How does a small protein grip a long, largely helical surface that mixes greasy side chains with polar ones? On this target, an ESAT-6-like protein from Mycobacteriaceae, the site offers aromatic rings, methionines and isoleucines to cover, interspersed with groups that need water or a hydrogen-bonding partner. The starting design is a 63-residue minibinder that faces it with two helices and the loop between them.

Target sequence: MSDFMTDPDAMRDYSGRFANHATNIQADAQKAYASSQGIAGAGWDGHANKTSSATVEEMMRAFRNIENQMHFVSDNLRTSADTYEQQEQASSAALKS

Starting binder sequence: SPPEEEKKRHIAFIISFLRNVAKQIEGVPAAKVELKKIVRIPIKMFDDEEGKKELREILASLN

Here is the predicted structure of the unmutated complex.
């Protein structure tokens, strides 16, 4: 299998996968939060209280950070694919002249 | 279901969710750093030694 670092189509495929992972992770984190609220009287250890809610909120902020990092990598891969393809097109055009 | 069984199902759900996230963020070191912070929280909070063991395994996999 080709190294995706030299294949713009592969770079774009991984870019799309990371963006999808970011969306899925955020959606799944929201479901986990809702599930914790559904058990709200019990909390994570069976003791619903302010500390349990603050802990879940801290986790959701960290998942938002994960989402941002996945989008950052996704954007960088897309930009790299575009840059690499432009360089290949320029090289190809020069050879034809 | 009894509260104990509900607690165990919730713990199992959280572990399964975190394990899946760990797989999805493979190749993204910055996301691994953030997920380590997340995994450490239930390790401190859960009163289930089997669940803590599974969470520590996830944490180790994020090296």
């Amino acid at each position: 299998m080709s190294d995706f670092m030299t294949d713009p189509d592969a770079m774009r495929d991984y870019s799309g996968r990371f963006a999808n992972h970011a969306t899925n992770i955020q959606a799944d984190a929201q479901k986990a939060y809702a599930s914790s609220q559904g058990i709200a009287g019990a909390g994570w250890d069976g003791h619903a209280n302010k500390t349990s809610s603050a802990t879940v909120e801290e986790m959701m902020r960290a998942f938002r950070n994960i989402e941002n990092q996945m989008h950052f990598v996704s954007d960088n891969l897309r930009t790299s694919a575009d840059t690499y393809e432009q360089q290949e097109q320029a090289s190809s055009a020069a050879l034809k002249s | 279901s009894p509260p104990e069984e509900e607690k165990k199902r919730h713990i199992a759900f959280i572990i399964s969710f975190l394990r899946n996230v760990a797989k999805q963020i493979e190749g993204v070191p910055a996301a691994k750093v953030e997920l380590k912070k997340i995994v450490r929280i239930p390790i401190k909070m859960f009163d289930d030694e089997e669940g803590k063991k599974e969470l520590r395994e996830i944490l180790a996999s994020l090296n």

Every structure and outcome here is a computed prediction, untested by experiment. Each round edits the template, meaning the best binder so far, and is judged against it.

Q: After E34Q + I38L, how well is the binder expected to bind?

A: Probably far less well, so the template stands. In it, binder Glu34 hydrogen-bonds to target Asn65, while binder Ile38 nestles against target Met59, Ala62 and Phe63. The variant cannot be placed reliably on the target. Both edits look conservative, but either the lost charge or the shifted branching could be responsible.

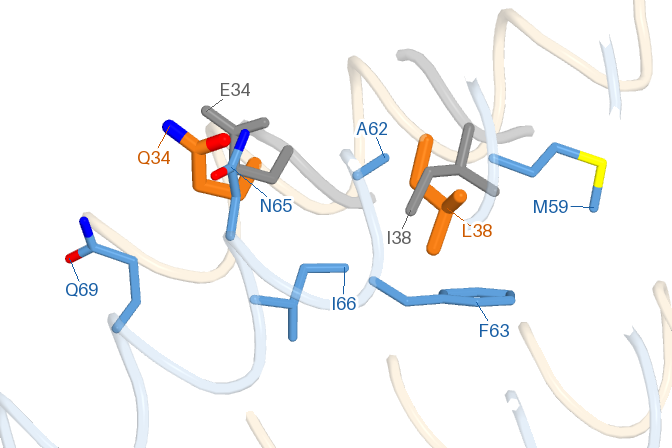
E34Q + I38L near target Met59, Ala62, Phe63, Asn65 and Ile66, with old side chains gray, new ones orange and target residues blue. Only one of the repeated predictions is pictured each time, with dashes for its possible hydrogen bonds; the discussion ignores those that don't recur across predictions.

Q: Does P42Y weaken or strengthen the binder's grip?

A: It greatly strengthens the predicted grip, and this becomes the template. In the binder's second helix, Pro42 rests on target Trp44, whereas Tyr42 meets target Met59 and hydrogen-bonds to target Ser36. Binder Met45 picks up Trp44 and binder His10 gains a hydrogen bond to target Ser35, though binder Gln24 loses its bond to target His21. Tyrosine plausibly suits this mixed patch by offering both a ring and a hydroxyl, and removing proline may also steady the helix.

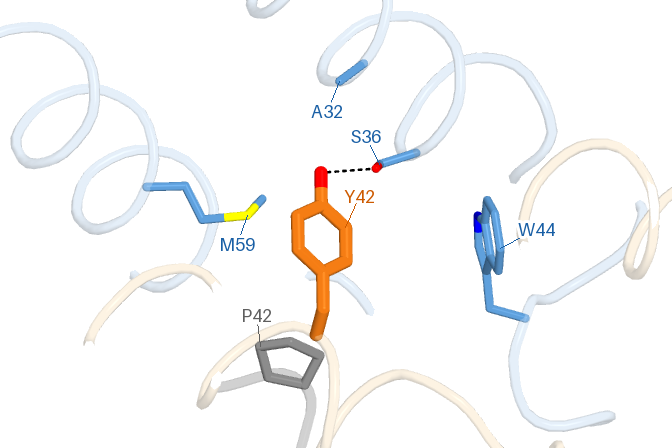
P42Y with target Ala32, Ser36, Trp44 and Met59.

Q: Is complex formation favoured or disfavoured by P29D?

A: Neither; predicted formation is about the same, and Pro29 stays. At the start of the binder's second helix, neither proline nor aspartate makes lasting contact with the target, which probably explains the indifference.

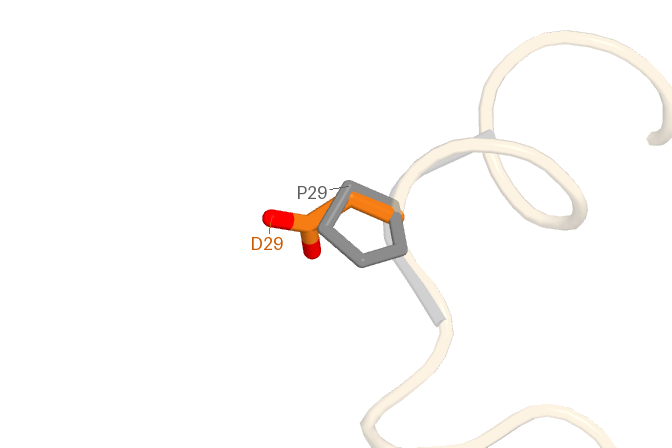
P29D, with no target residue near enough to draw.

Q: What's the effect of F17L + M45Q on binding?

A: Positive, by prediction, and both edits enter the template. Binder Leu17 keeps target Asp28 and Ala32 but gives up the ring's contacts with target Ala29 and Phe63. Binder Gln45 leaves target Trp44 to lie against target His47 and hydrogen-bond to target Thr51. The bond from binder Gln24 to target His21 returns, although some packing elsewhere is lost. A smaller residue may seat the first helix better, or the new polar contact may help; this round cannot separate them.

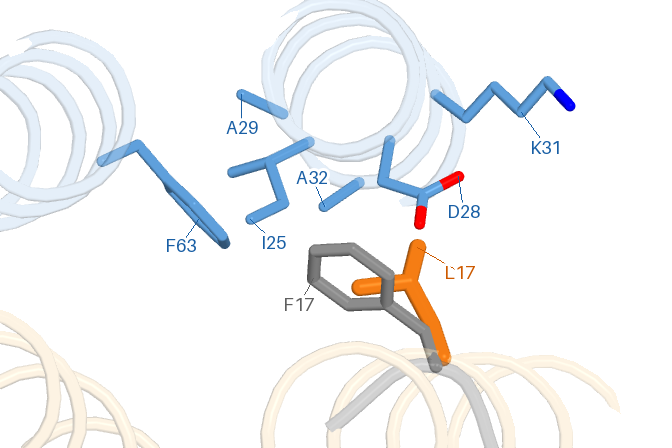
F17L with target Ile25, Asp28, Ala29, Lys31, Ala32 and Phe63.

Q: After A30Y, how well should the binder bind?

A: About as well as before, the prediction suggests, so Ala30 stays. Alanine and tyrosine both touch target Gln69. Despite added packing elsewhere, the larger side chain itself finds no new partner.

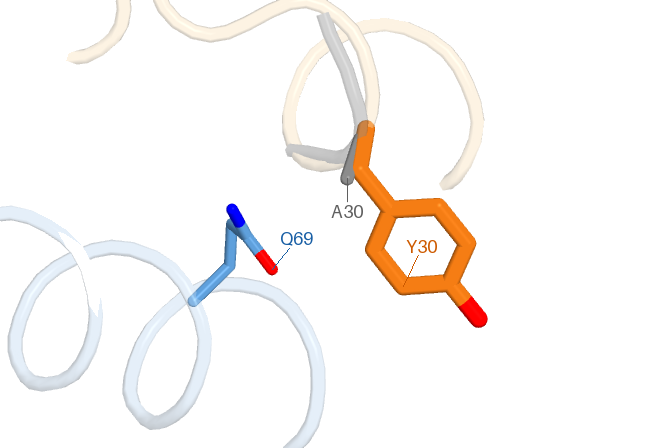
A30Y beside target Gln69.

Q: Would L17F + I25T loosen or tighten the hold on the target?

A: It loosens the modelled hold, and neither edit is kept. Binder Phe17 recovers target Ala29 and Phe63, but binder Gln24 loses its hydrogen bond to target His21. Where binder Ile25 sits against target Met70, Thr25 only grazes target Ile66 and Met70. A smaller, polar residue probably covers this greasy patch poorly, though either edit could carry the cost.

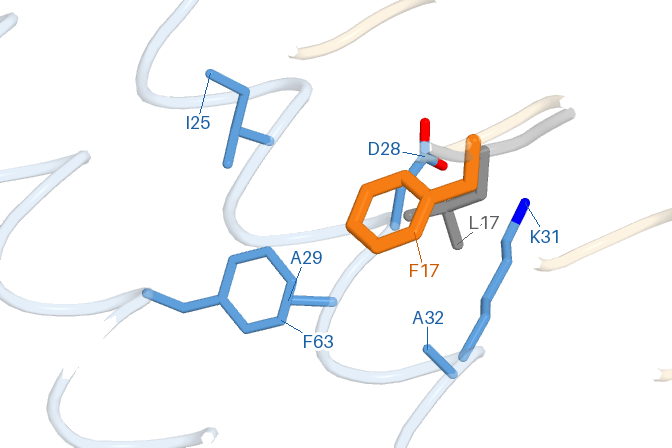
L17F among target Ile25, Asp28, Ala29, Lys31, Ala32 and Phe63.

Q: Does F13L favour or disfavour formation of the complex?

A: Neither, as computed, and the template is unchanged. Binder Phe13 lies across target Lys31 and Ser35, which Leu13 scarcely reaches. Binder Leu17 takes up contact with Lys31, so it may compensate, or the ring may simply contribute little.

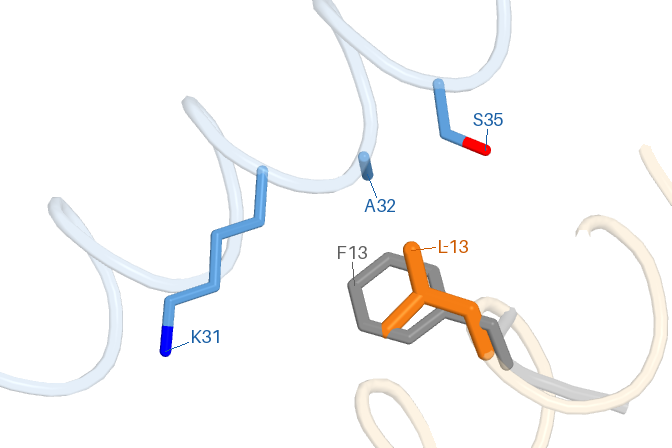
F13L with target Lys31, Ala32 and Ser35.

Q: How does E34Y affect binding?

A: Neutral is the prediction, so Glu34 stays. Binder Tyr34 still covers target Ala62, Asn65 and Ile66, trading the hydrogen bond to Asn65 for contact with target Gln69. Broader packing may offset the lost bond. The negative charge appears dispensable, which casts suspicion on I38L in the first round without proving its role.

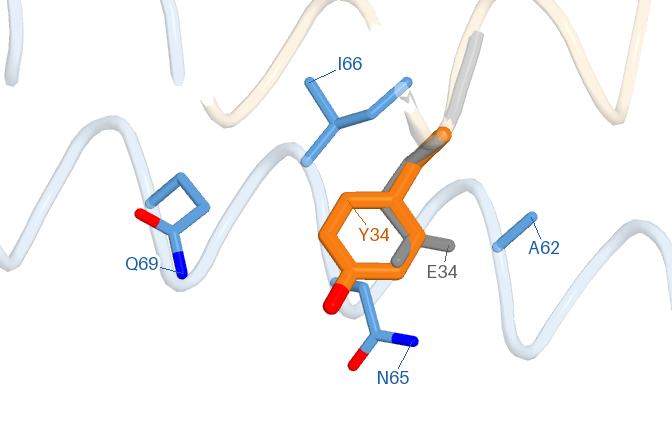
E34Y with target Ala62, Asn65, Ile66 and Gln69.

Q: With K7F + L35W, how well is the binder expected to bind?

A: Probably far less well, and both edits are dropped. In the template, binder Lys7 leans on target Trp44 and binder Leu35 on target Ile66. The variant has no dependable bound arrangement to inspect. Tryptophan may be too bulky for leucine's space, but the replacement of lysine could also matter.

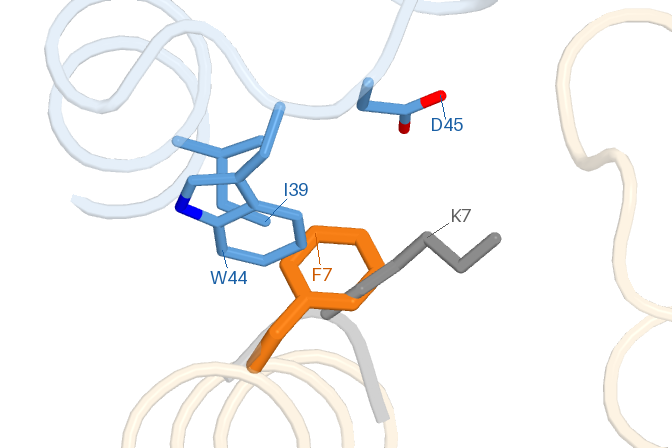
K7F, overlaid on the template's pose, with target Ile39, Trp44 and Asp45.

Q: Is the grip weakened or strengthened by E6I?

A: Neither; the predicted grip is essentially unchanged, and Glu6 stays. Binder Glu6 only brushes target Ile39 and Ala42, and isoleucine only brushes Ile39. The position seems too peripheral for the added hydrophobic surface to be buried.

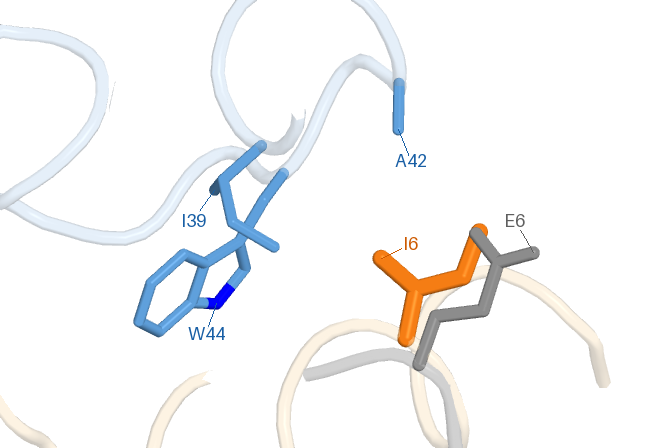
E6I with target Ile39, Ala42 and Trp44.

Q: Is complex formation favoured or disfavoured by L17F + E34N?

A: Disfavoured in the prediction, so the template stands. Binder Asn34 preserves glutamate's contacts and adds a hydrogen bond to target Gln69, while binder Phe17 again reaches target Ala29 and Phe63. Yet binder Leu35 loses target Ile66, and binder Gln24 again loses its bond to target His21. Both returns to Phe17 fare worse, which suggests a preference for leucine, although each comes with another edit.

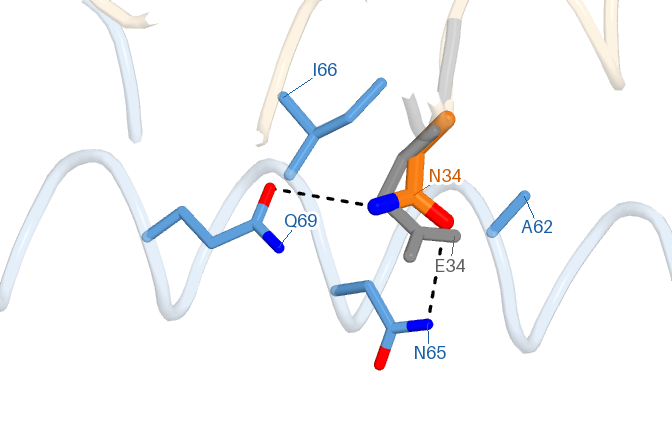
E34N with target Ala62, Asn65, Ile66 and Gln69.

Q: What's the effect of E34Y + Q45I on binding, in brief?

A: Neutral, as modelled, and neither edit is adopted. Binder Tyr34 repeats its exchange of a hydrogen bond for wider packing. Binder Ile45 gives up target His47 and Thr51 and merely skims target Trp44 and Thr55. Since E34Y alone is also neutral, glutamine's contacts seem to add little.

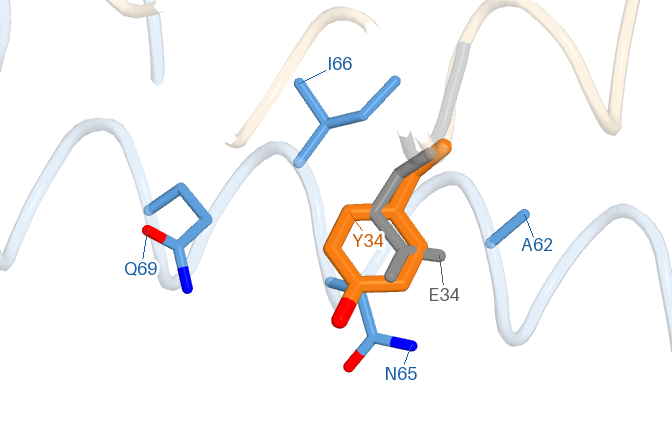
E34Y beside target Ala62, Asn65, Ile66 and Gln69.

Q: After V28L + L35V, how well is the binder predicted to bind?

A: Probably much less well, so both edits are set aside. In the binder's loop, Val28 fits against target Phe18, Met70 and Val73; Leu28 loses Val73. Binder Val35 still meets target Ile66, as leucine does. These modest contact changes do not explain so large a drop, though exact shape may matter at either position.

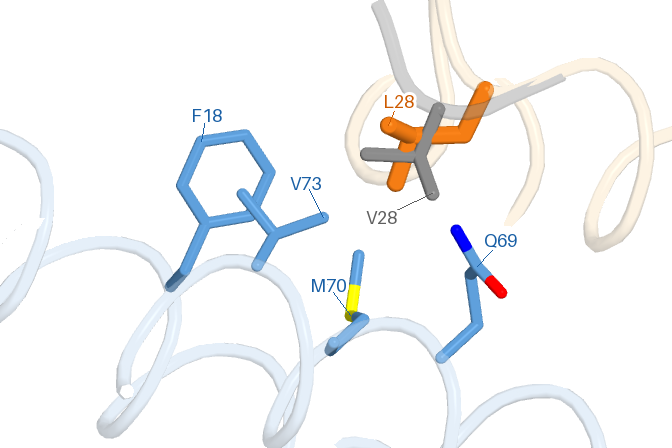
V28L with target Phe18, Gln69, Met70 and Val73.

Q: Does E26F weaken or strengthen the hold on the target?

A: Neither; the computed hold hardly changes, and Glu26 stays. From this binder loop position, glutamate and phenylalanine alike make only glancing contact with target Phe18, so the rings apparently fail to pack together.

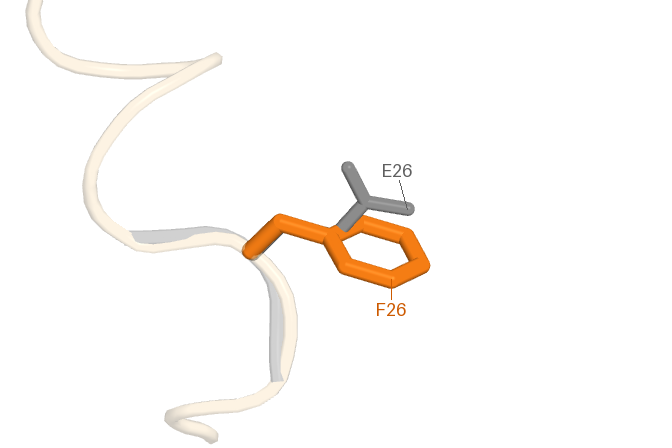
E26F, with no target residue close enough to show.

Q: Does Q24N + V28F favour or disfavour the complex?

A: It is predicted to disfavour it strongly, and the template stands. No trustworthy placement of the variant emerges. Shortening binder Gln24 could put target His21 out of reach, while a ring in place of binder Val28 could crowd target Phe18, Met70 and Val73. Neither explanation is tested alone.

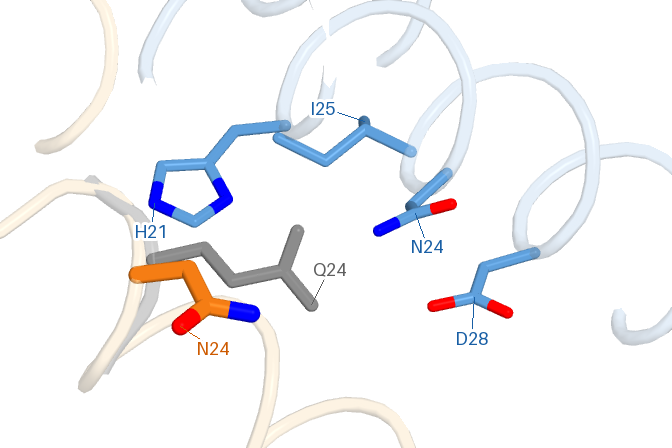
Q24N, overlaid on the template's pose, with target His21, Asn24, Ile25 and Asp28.

Q: What is the effect of E6F on binding?

A: Neutral, by prediction, so the edit is not kept. Binder Phe6 settles against target Ala42, which glutamate hardly reaches. As with isoleucine, a greasier residue at this edge seems to bury too little to matter.

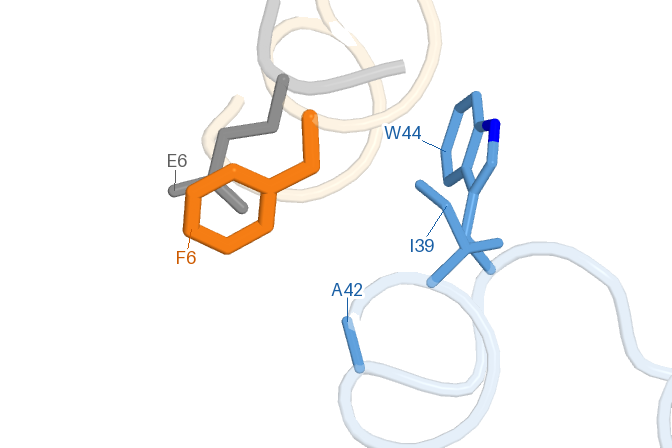
E6F with target Ile39, Ala42 and Trp44.

Q: After Q45L, how well is the binder expected to bind?

A: Probably about as well as before, and Gln45 stays. Binder Leu45 exchanges target His47 and Thr51 for target Trp44, which binder Lys7 releases. The position seems to accept either a polar or a hydrophobic partnership, further hinting that Leu17 underlies the gain from F17L + M45Q.

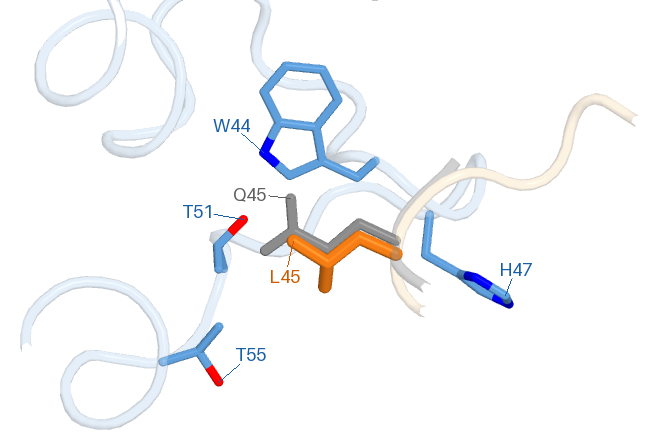
Q45L with target Trp44, His47, Thr51 and Thr55.

The best design overall carries F17L + P42Y + M45Q. Its interface is modelled with confidence, and it is predicted to bind far better than the starting binder.

Final binder sequence: SPPEEEKKRHIAFIISLLRNVAKQIEGVPAAKVELKKIVRIYIKQFDDEEGKKELREILASLN

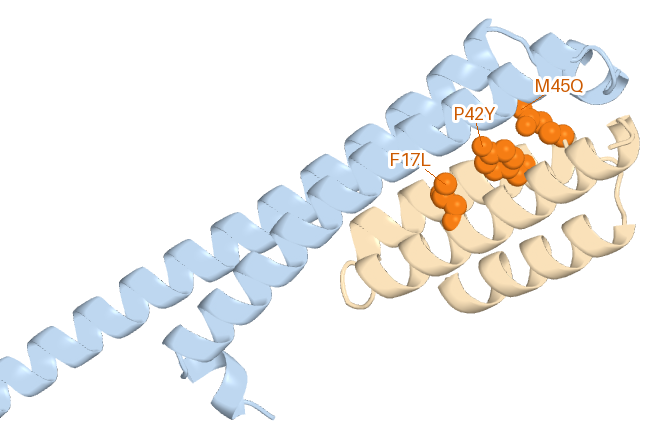
The whole final complex, with the target pale blue, the binder pale orange and the side chains changed by F17L + P42Y + M45Q as orange spheres.

The predictions favour a closely fitted hydrophobic strip on the binder: Leu17 against target Asp28 and Ala32, Val21 against target Ile25, Ile25 and Val28 around target Met70, Leu35 against target Ile66, and Ile38 and Ile41 around target Met59. The clearest single preference is for tyrosine over proline at binder position 42. Its packing against target Met59 persists in the final model, although its hydrogen bond to target Ser36 does not.

Polar binder residues border that strip, with His10 bonding to target Ser35, Gln24 to target His21, Glu34 to target Asn65 and Gln45 to target Thr51. Binder position 34 also accepts tyrosine, and 45 accepts leucine or isoleucine. The edits tried at binder positions 6, 13, 26, 29 and 30 make little predicted difference, so extra hydrophobic surface at the edges offers no evident gain.

What the predictions discourage is reshaping the strip: phenylalanine at binder position 17, threonine at 25, larger residues at 28, a larger or smaller residue at 35, or leucine at 38. Each warning rests on paired edits, but together they favour keeping these aliphatic side chains at their present size and branching.